# Designing a minibinder against a viral sterol carrier protein

Target sequence: MPTNINLLIYNINEFKKALVNYADSIKLNDDQNWEADDVTMSDNGDLEFKLHSRAGEGDFFYTTLNMKLFSDDRVIENHLANCRARMQGKNSGL

Starting binder: SDKKFAEELARIQNKGLEKNGIEVKFKLEKEEKLGENRTAFVLKADDGLYAILILIDKKKKRIKIRVMPKEN

All structures and binding effects described here were computed rather than measured.

## The last strand and the first helix

The first candidate changed M to Y at position 68 and P to Q at position 69. Its complex was predicted to be tighter than the starting one, making it the current lead. Binder Y68 kept methionine's contacts with target F70 and I76 and added K68 and V75. Binder Q69 gained a backbone hydrogen bond with target K68. Proline lacks a backbone NH, so replacing it plausibly improved pairing with the target's strand.

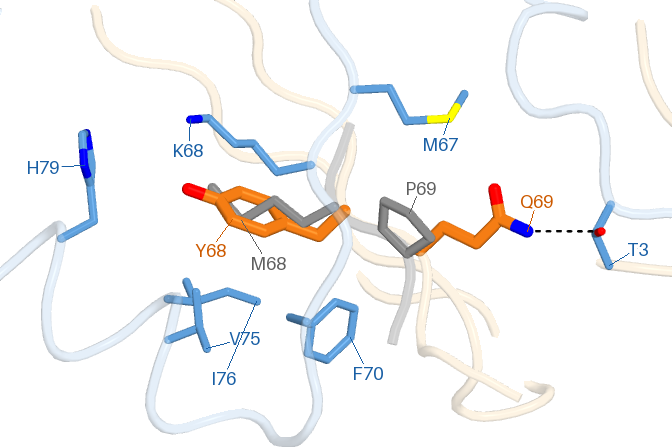
The edits P to Q at position 69 and M to Y at position 68 are shown near target K68, F70, V75 and I76, with old side chains gray, new ones orange and target residues blue. Throughout, dashed lines are the polar contacts of just the one model drawn; the text follows the consensus of the predictions, so the two can differ.

Changing N to L at position 20 and I to K at position 56 was expected to lower affinity sharply. No reliable complex emerged. Binder N20 had lacked a stable contact, whereas I56 had rested against target Y22, where a charged lysine may have fitted poorly.

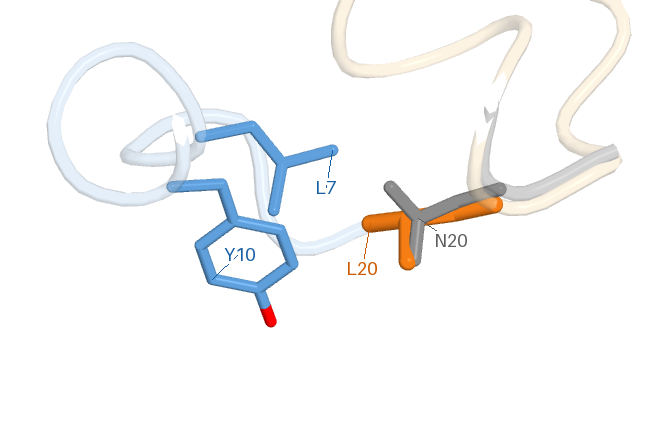
The edit N to L at position 20 is shown near target L7 and Y10.

After D to F at position 2 and K to Y at position 44, predicted affinity was greatly reduced, and the binder's placement was uncertain. Binder D2 had hydrogen-bonded to target Y22, and binder K44 had formed a salt bridge with target D73. Neither replacement carried the original charge, so either could have been responsible.

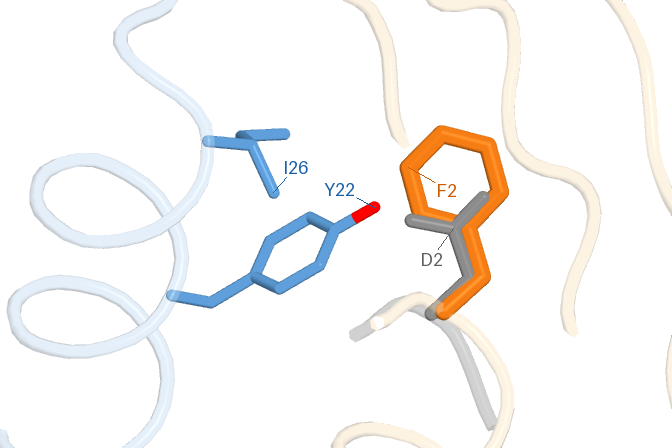
The edit D to F at position 2 is shown near target Y22 and I26.

The next candidate combined F to Q at position 5, K to R at position 44 and A to F at position 51, edits likely detrimental to binding. Again the complex was uncertain. Binder F5 had covered target A18, L19 and Y22, a largely hydrophobic patch ill suited to glutamine. Arginine preserved the charge at 44, while phenylalanine added bulk where alanine had just grazed target I76.

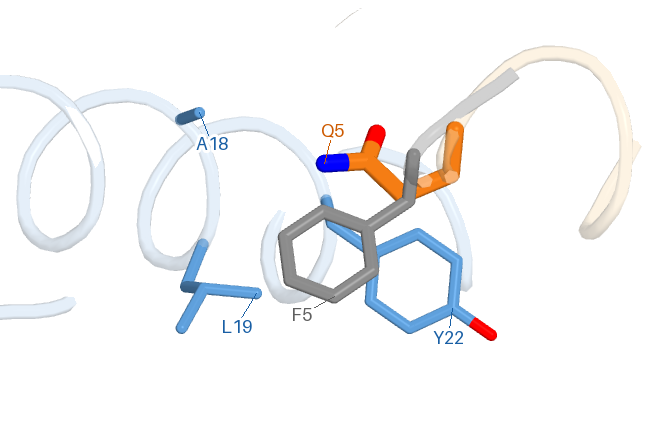
The edit F to Q at position 5 is shown near target A18, L19 and Y22.

## The target's strand edge and flanking helices

With N to H at position 20 and R to Y at position 66, the complex was predicted to be much tighter, and this candidate became the current lead. Binder H20 settled against target Y10. Binder Y66 gave up arginine's hydrogen bond to target H79 but lay against N66, K68 and H79. Both rings offered broad packing surfaces, and removing a positive charge near target K68 may also have helped.

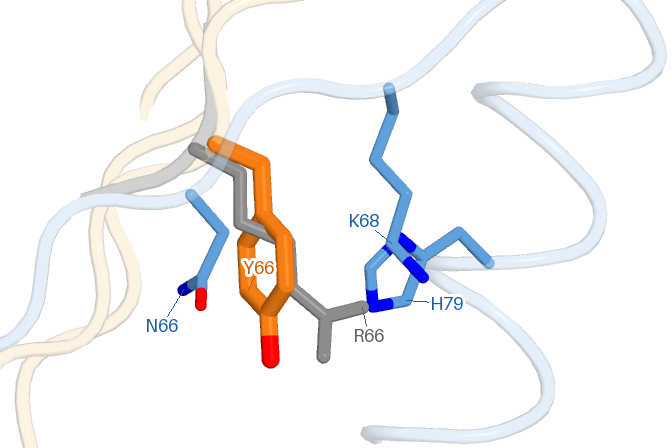
The edit R to Y at position 66 is shown near target N66, K68 and H79.

Changing I to H at position 12 and Q to F at position 69 was expected to lower affinity severely. Binder H12 hydrogen-bonded to target E14 but lost isoleucine's contacts with N11. Binder F69 kept the strand pairing and added packing on target M67, K68 and L69. The contacts did not explain so large a loss.

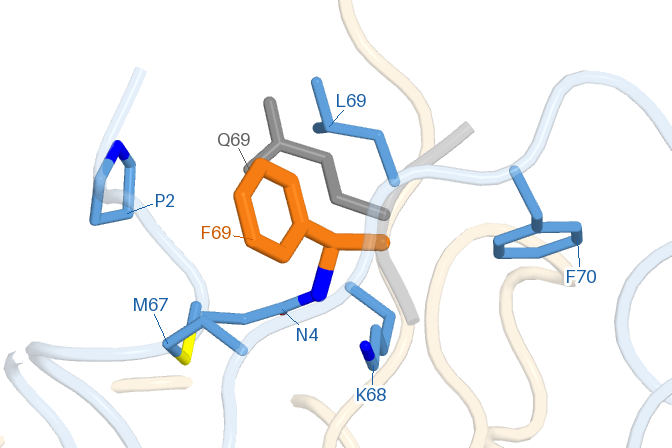
The edit Q to F at position 69 is shown near target M67, K68, L69 and F70.

Following I to K at position 12, V to I at position 42 and I to N at position 65, computed affinity fell steeply. The binder shifted. Its K12 lost target N11, and its I42 made only glancing contacts. Binder N65 kept its backbone bonds but lost target F15 and T63, suggesting that a polar side chain served this hydrophobic site poorly.

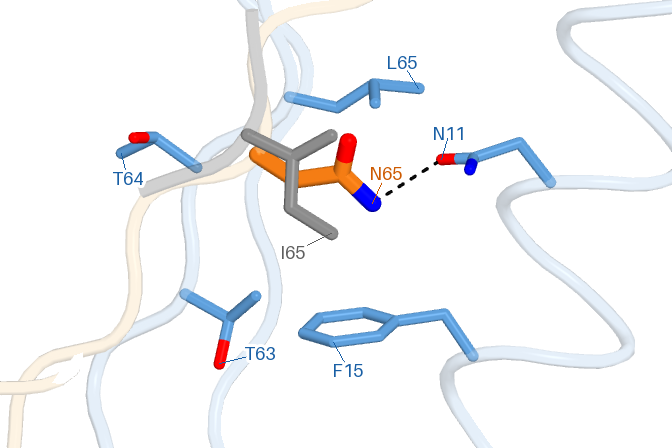
The edit I to N at position 65 is shown near target F15, T63 and L65.

Y to F at position 50 with V to M at position 67 was likely about neutral for binding, and the current lead stayed. Binder F50 lost tyrosine's contact with target I5 and only brushed P2 and F70. Methionine reproduced valine's backbone bonds and its contact with target M67.

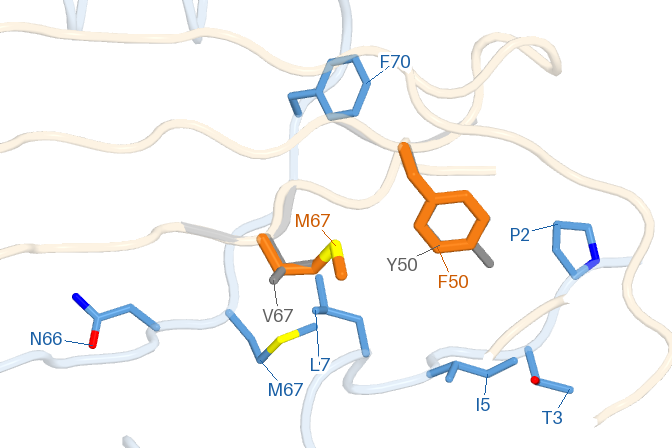
The edits V to M at position 67 and Y to F at position 50 are shown near target I5, N66, M67 and F70.

A candidate with D to F at position 2, L to I at position 9 and I to Y at position 65 was predicted to bind far less tightly. It had no dependable placement. Binder D2's hydrogen bond to target Y22 was again removed. Binder L9 and I65 had both touched target F15, and tyrosine may have been too large there.

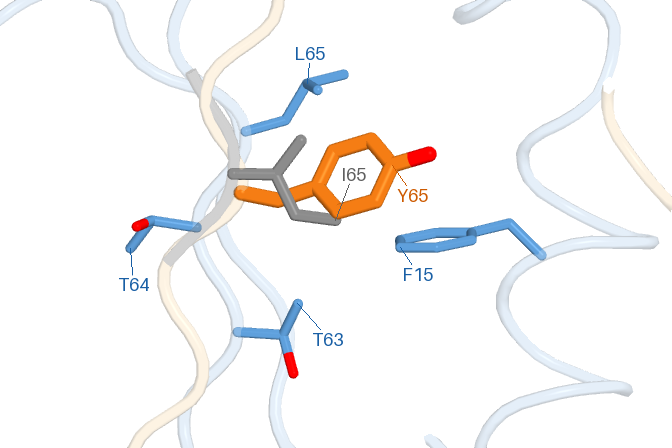
The edit I to Y at position 65 is shown near target F15, T63 and L65.

## The surface from target L7 to Y22

Changing L to I at position 9, L to A at position 17 and K to E at position 19 was expected to raise affinity, and all were carried forward. Binder I9 touched target L8 as well as F15, so isoleucine alone probably had not caused the previous loss. Binder A17 gave up target I5, while E19 hydrogen-bonded to target N11. Binder R11 and K15 also gained salt bridges with target E14, so the benefit may have been partly polar.

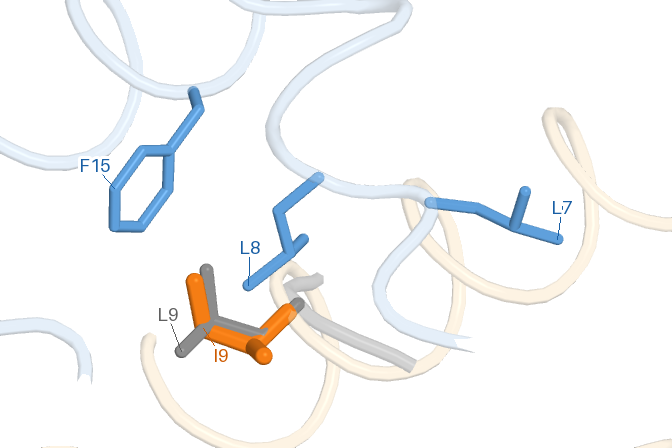
The edit L to I at position 9 is shown near target L7, L8 and F15.

After Y to N at position 50 and I to L at position 63, predicted affinity was reduced. The smaller binder N50 lost target I5 and found no lasting replacement. Binder L63 retained the packing on target Y22, F61 and T63. Losing the ring was one plausible cause, though leucine's different branching could also have mattered.

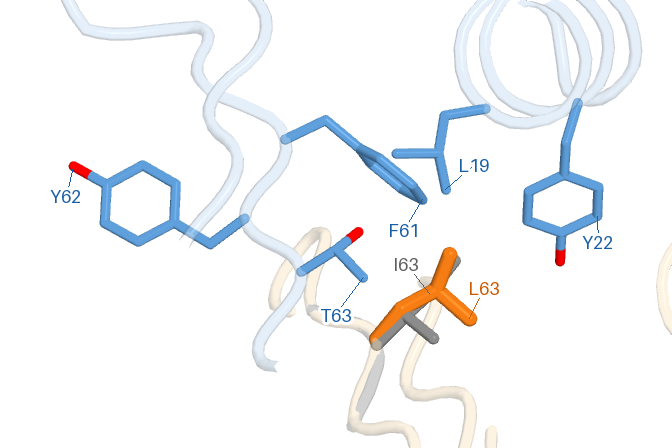
The edit I to L at position 63 is shown near target Y22, F61 and T63.

Together, D to I at position 2, A to Y at position 17 and I to Y at position 65 were likely very detrimental to binding. Binder I2 touched target Y22 without a hydrogen bond, while Y17 gained one to target N4. Binder Y65 exchanged target T63 for L8, and binder I12 and Q13 lost contacts with L8. The larger ring may have crowded the helix's docking site.

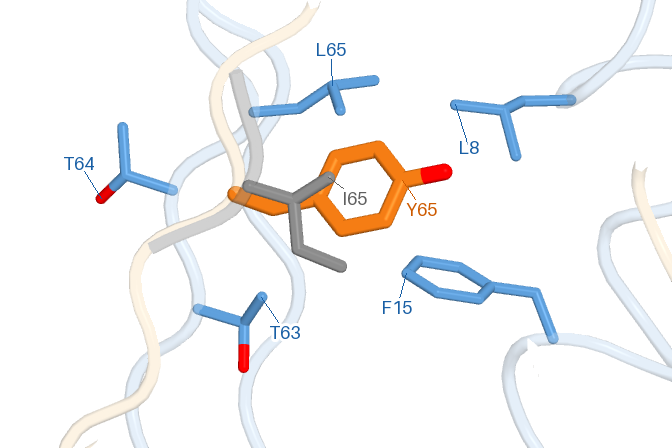
The edit I to Y at position 65 is shown near target L8, F15, T63 and L65.

## Side chains along the paired strands

With R to K at position 38, K to E at position 64 and V to M at position 67, the complex was predicted to be tighter, and this candidate became the current lead. Binder K38 lay against target M87, and E64 formed a salt bridge with target R86, which lysine's positive charge could not do. Binder M67 reached target N4, I5 and L8. Since that methionine had appeared in a neutral pair earlier, any benefit from it may have depended on accompanying residues.

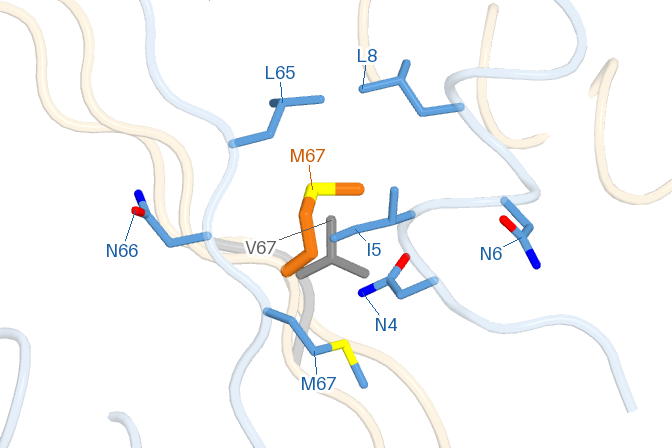
The edit V to M at position 67 is shown near target N4, I5 and L8.

Changing K to R at position 61, Y to M at position 68 and Q to P at position 69 was expected to lower affinity greatly. Binder R61 kept the salt bridge with target D59 but lost W34. Methionine lost tyrosine's hydrogen bond to target H79, and proline lost bonds to the backbones of target N4 and K68. Undoing the first candidate's edits probably contributed.

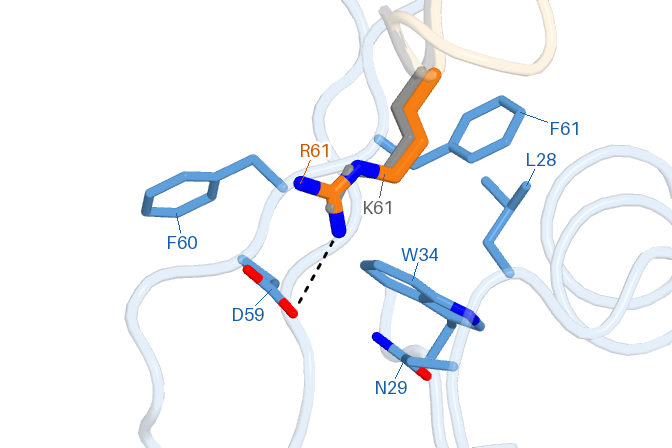
The edit K to R at position 61 is shown near target L28, W34, D59 and F61.

After E to I at position 64, Y to A at position 66 and M to V at position 67, modelled affinity was much reduced. The salt bridge with target R86 disappeared, binder A66 scarcely reached target N66 and H79, and binder V67 lost target N4 and L8. The backbone bonds at 67 survived, suggesting that pairing needed side-chain support.

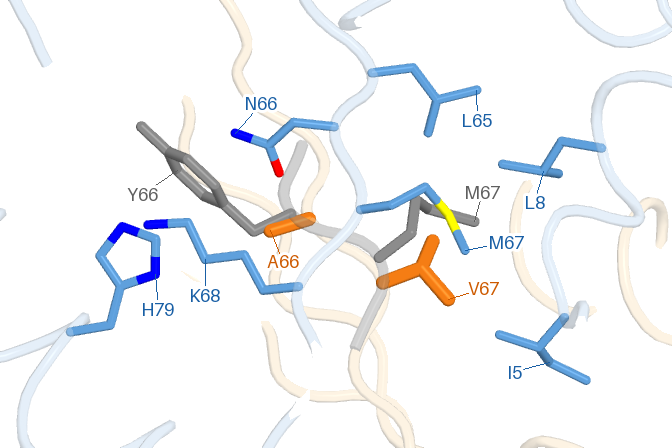
The edits M to V at position 67 and Y to A at position 66 are shown near target I5, L8, N66, K68 and H79.

A to D at position 17 with I to L at position 63 was likely detrimental to binding. Both positions kept their contacts, although binder I12 lost target F15. A charge beside hydrophobic target L7 may have been unfavorable. Leucine at 63 had also accompanied an earlier decline, but was never tested alone.

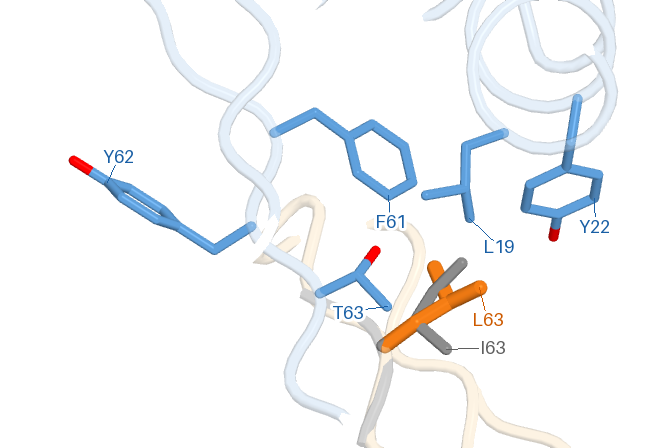
The edit I to L at position 63 is shown near target Y22, F61 and T63.

## What the target wants

The best design overall was the lead that gained K38, E64 and M67. It had a confidently modelled interface and was predicted to bind far more tightly than the starting binder.

Final binder: SDKKFAEEIARIQNKGAEEHGIEVKFKLEKEEKLGENKTAFVLKADDGLYAILILIDKKKKRIEIYMYQKEN

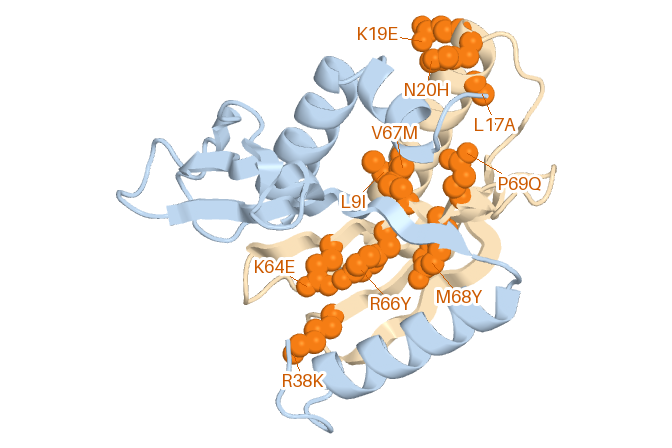
The whole final complex is shown with the target pale blue, the binder pale orange and side chains that differ from the start as orange spheres.

Because edits came in groups, preferences at single positions remained inferences. The predictions favored a binder strand running from 61 to 71, paired with target Y62 to F70. Along it they favored isoleucines at 63 and 65 against target Y22, F61 and F15, an acid at 64 facing target R86, tyrosines at 66 and 68 beside target H79, and glutamine at 69. Methionine at 67 was at least tolerated.

On the binder's helix, they favored D2 hydrogen-bonding to target Y22, hydrophobic F5, I9 and I12 over target A18, L19 and F15, and H20 and E19 near target Y10 and N11. The best design also kept I56 against target Y22, K44 opposite target D73 and a ring at 50.

The predictions disfavored candidates that lost the acid at 2, placed polar residues at 5, 12, 56 or 65, put tyrosine at 65 or leucine at 63, removed the rings at 66 or 68, or had proline or phenylalanine at 69.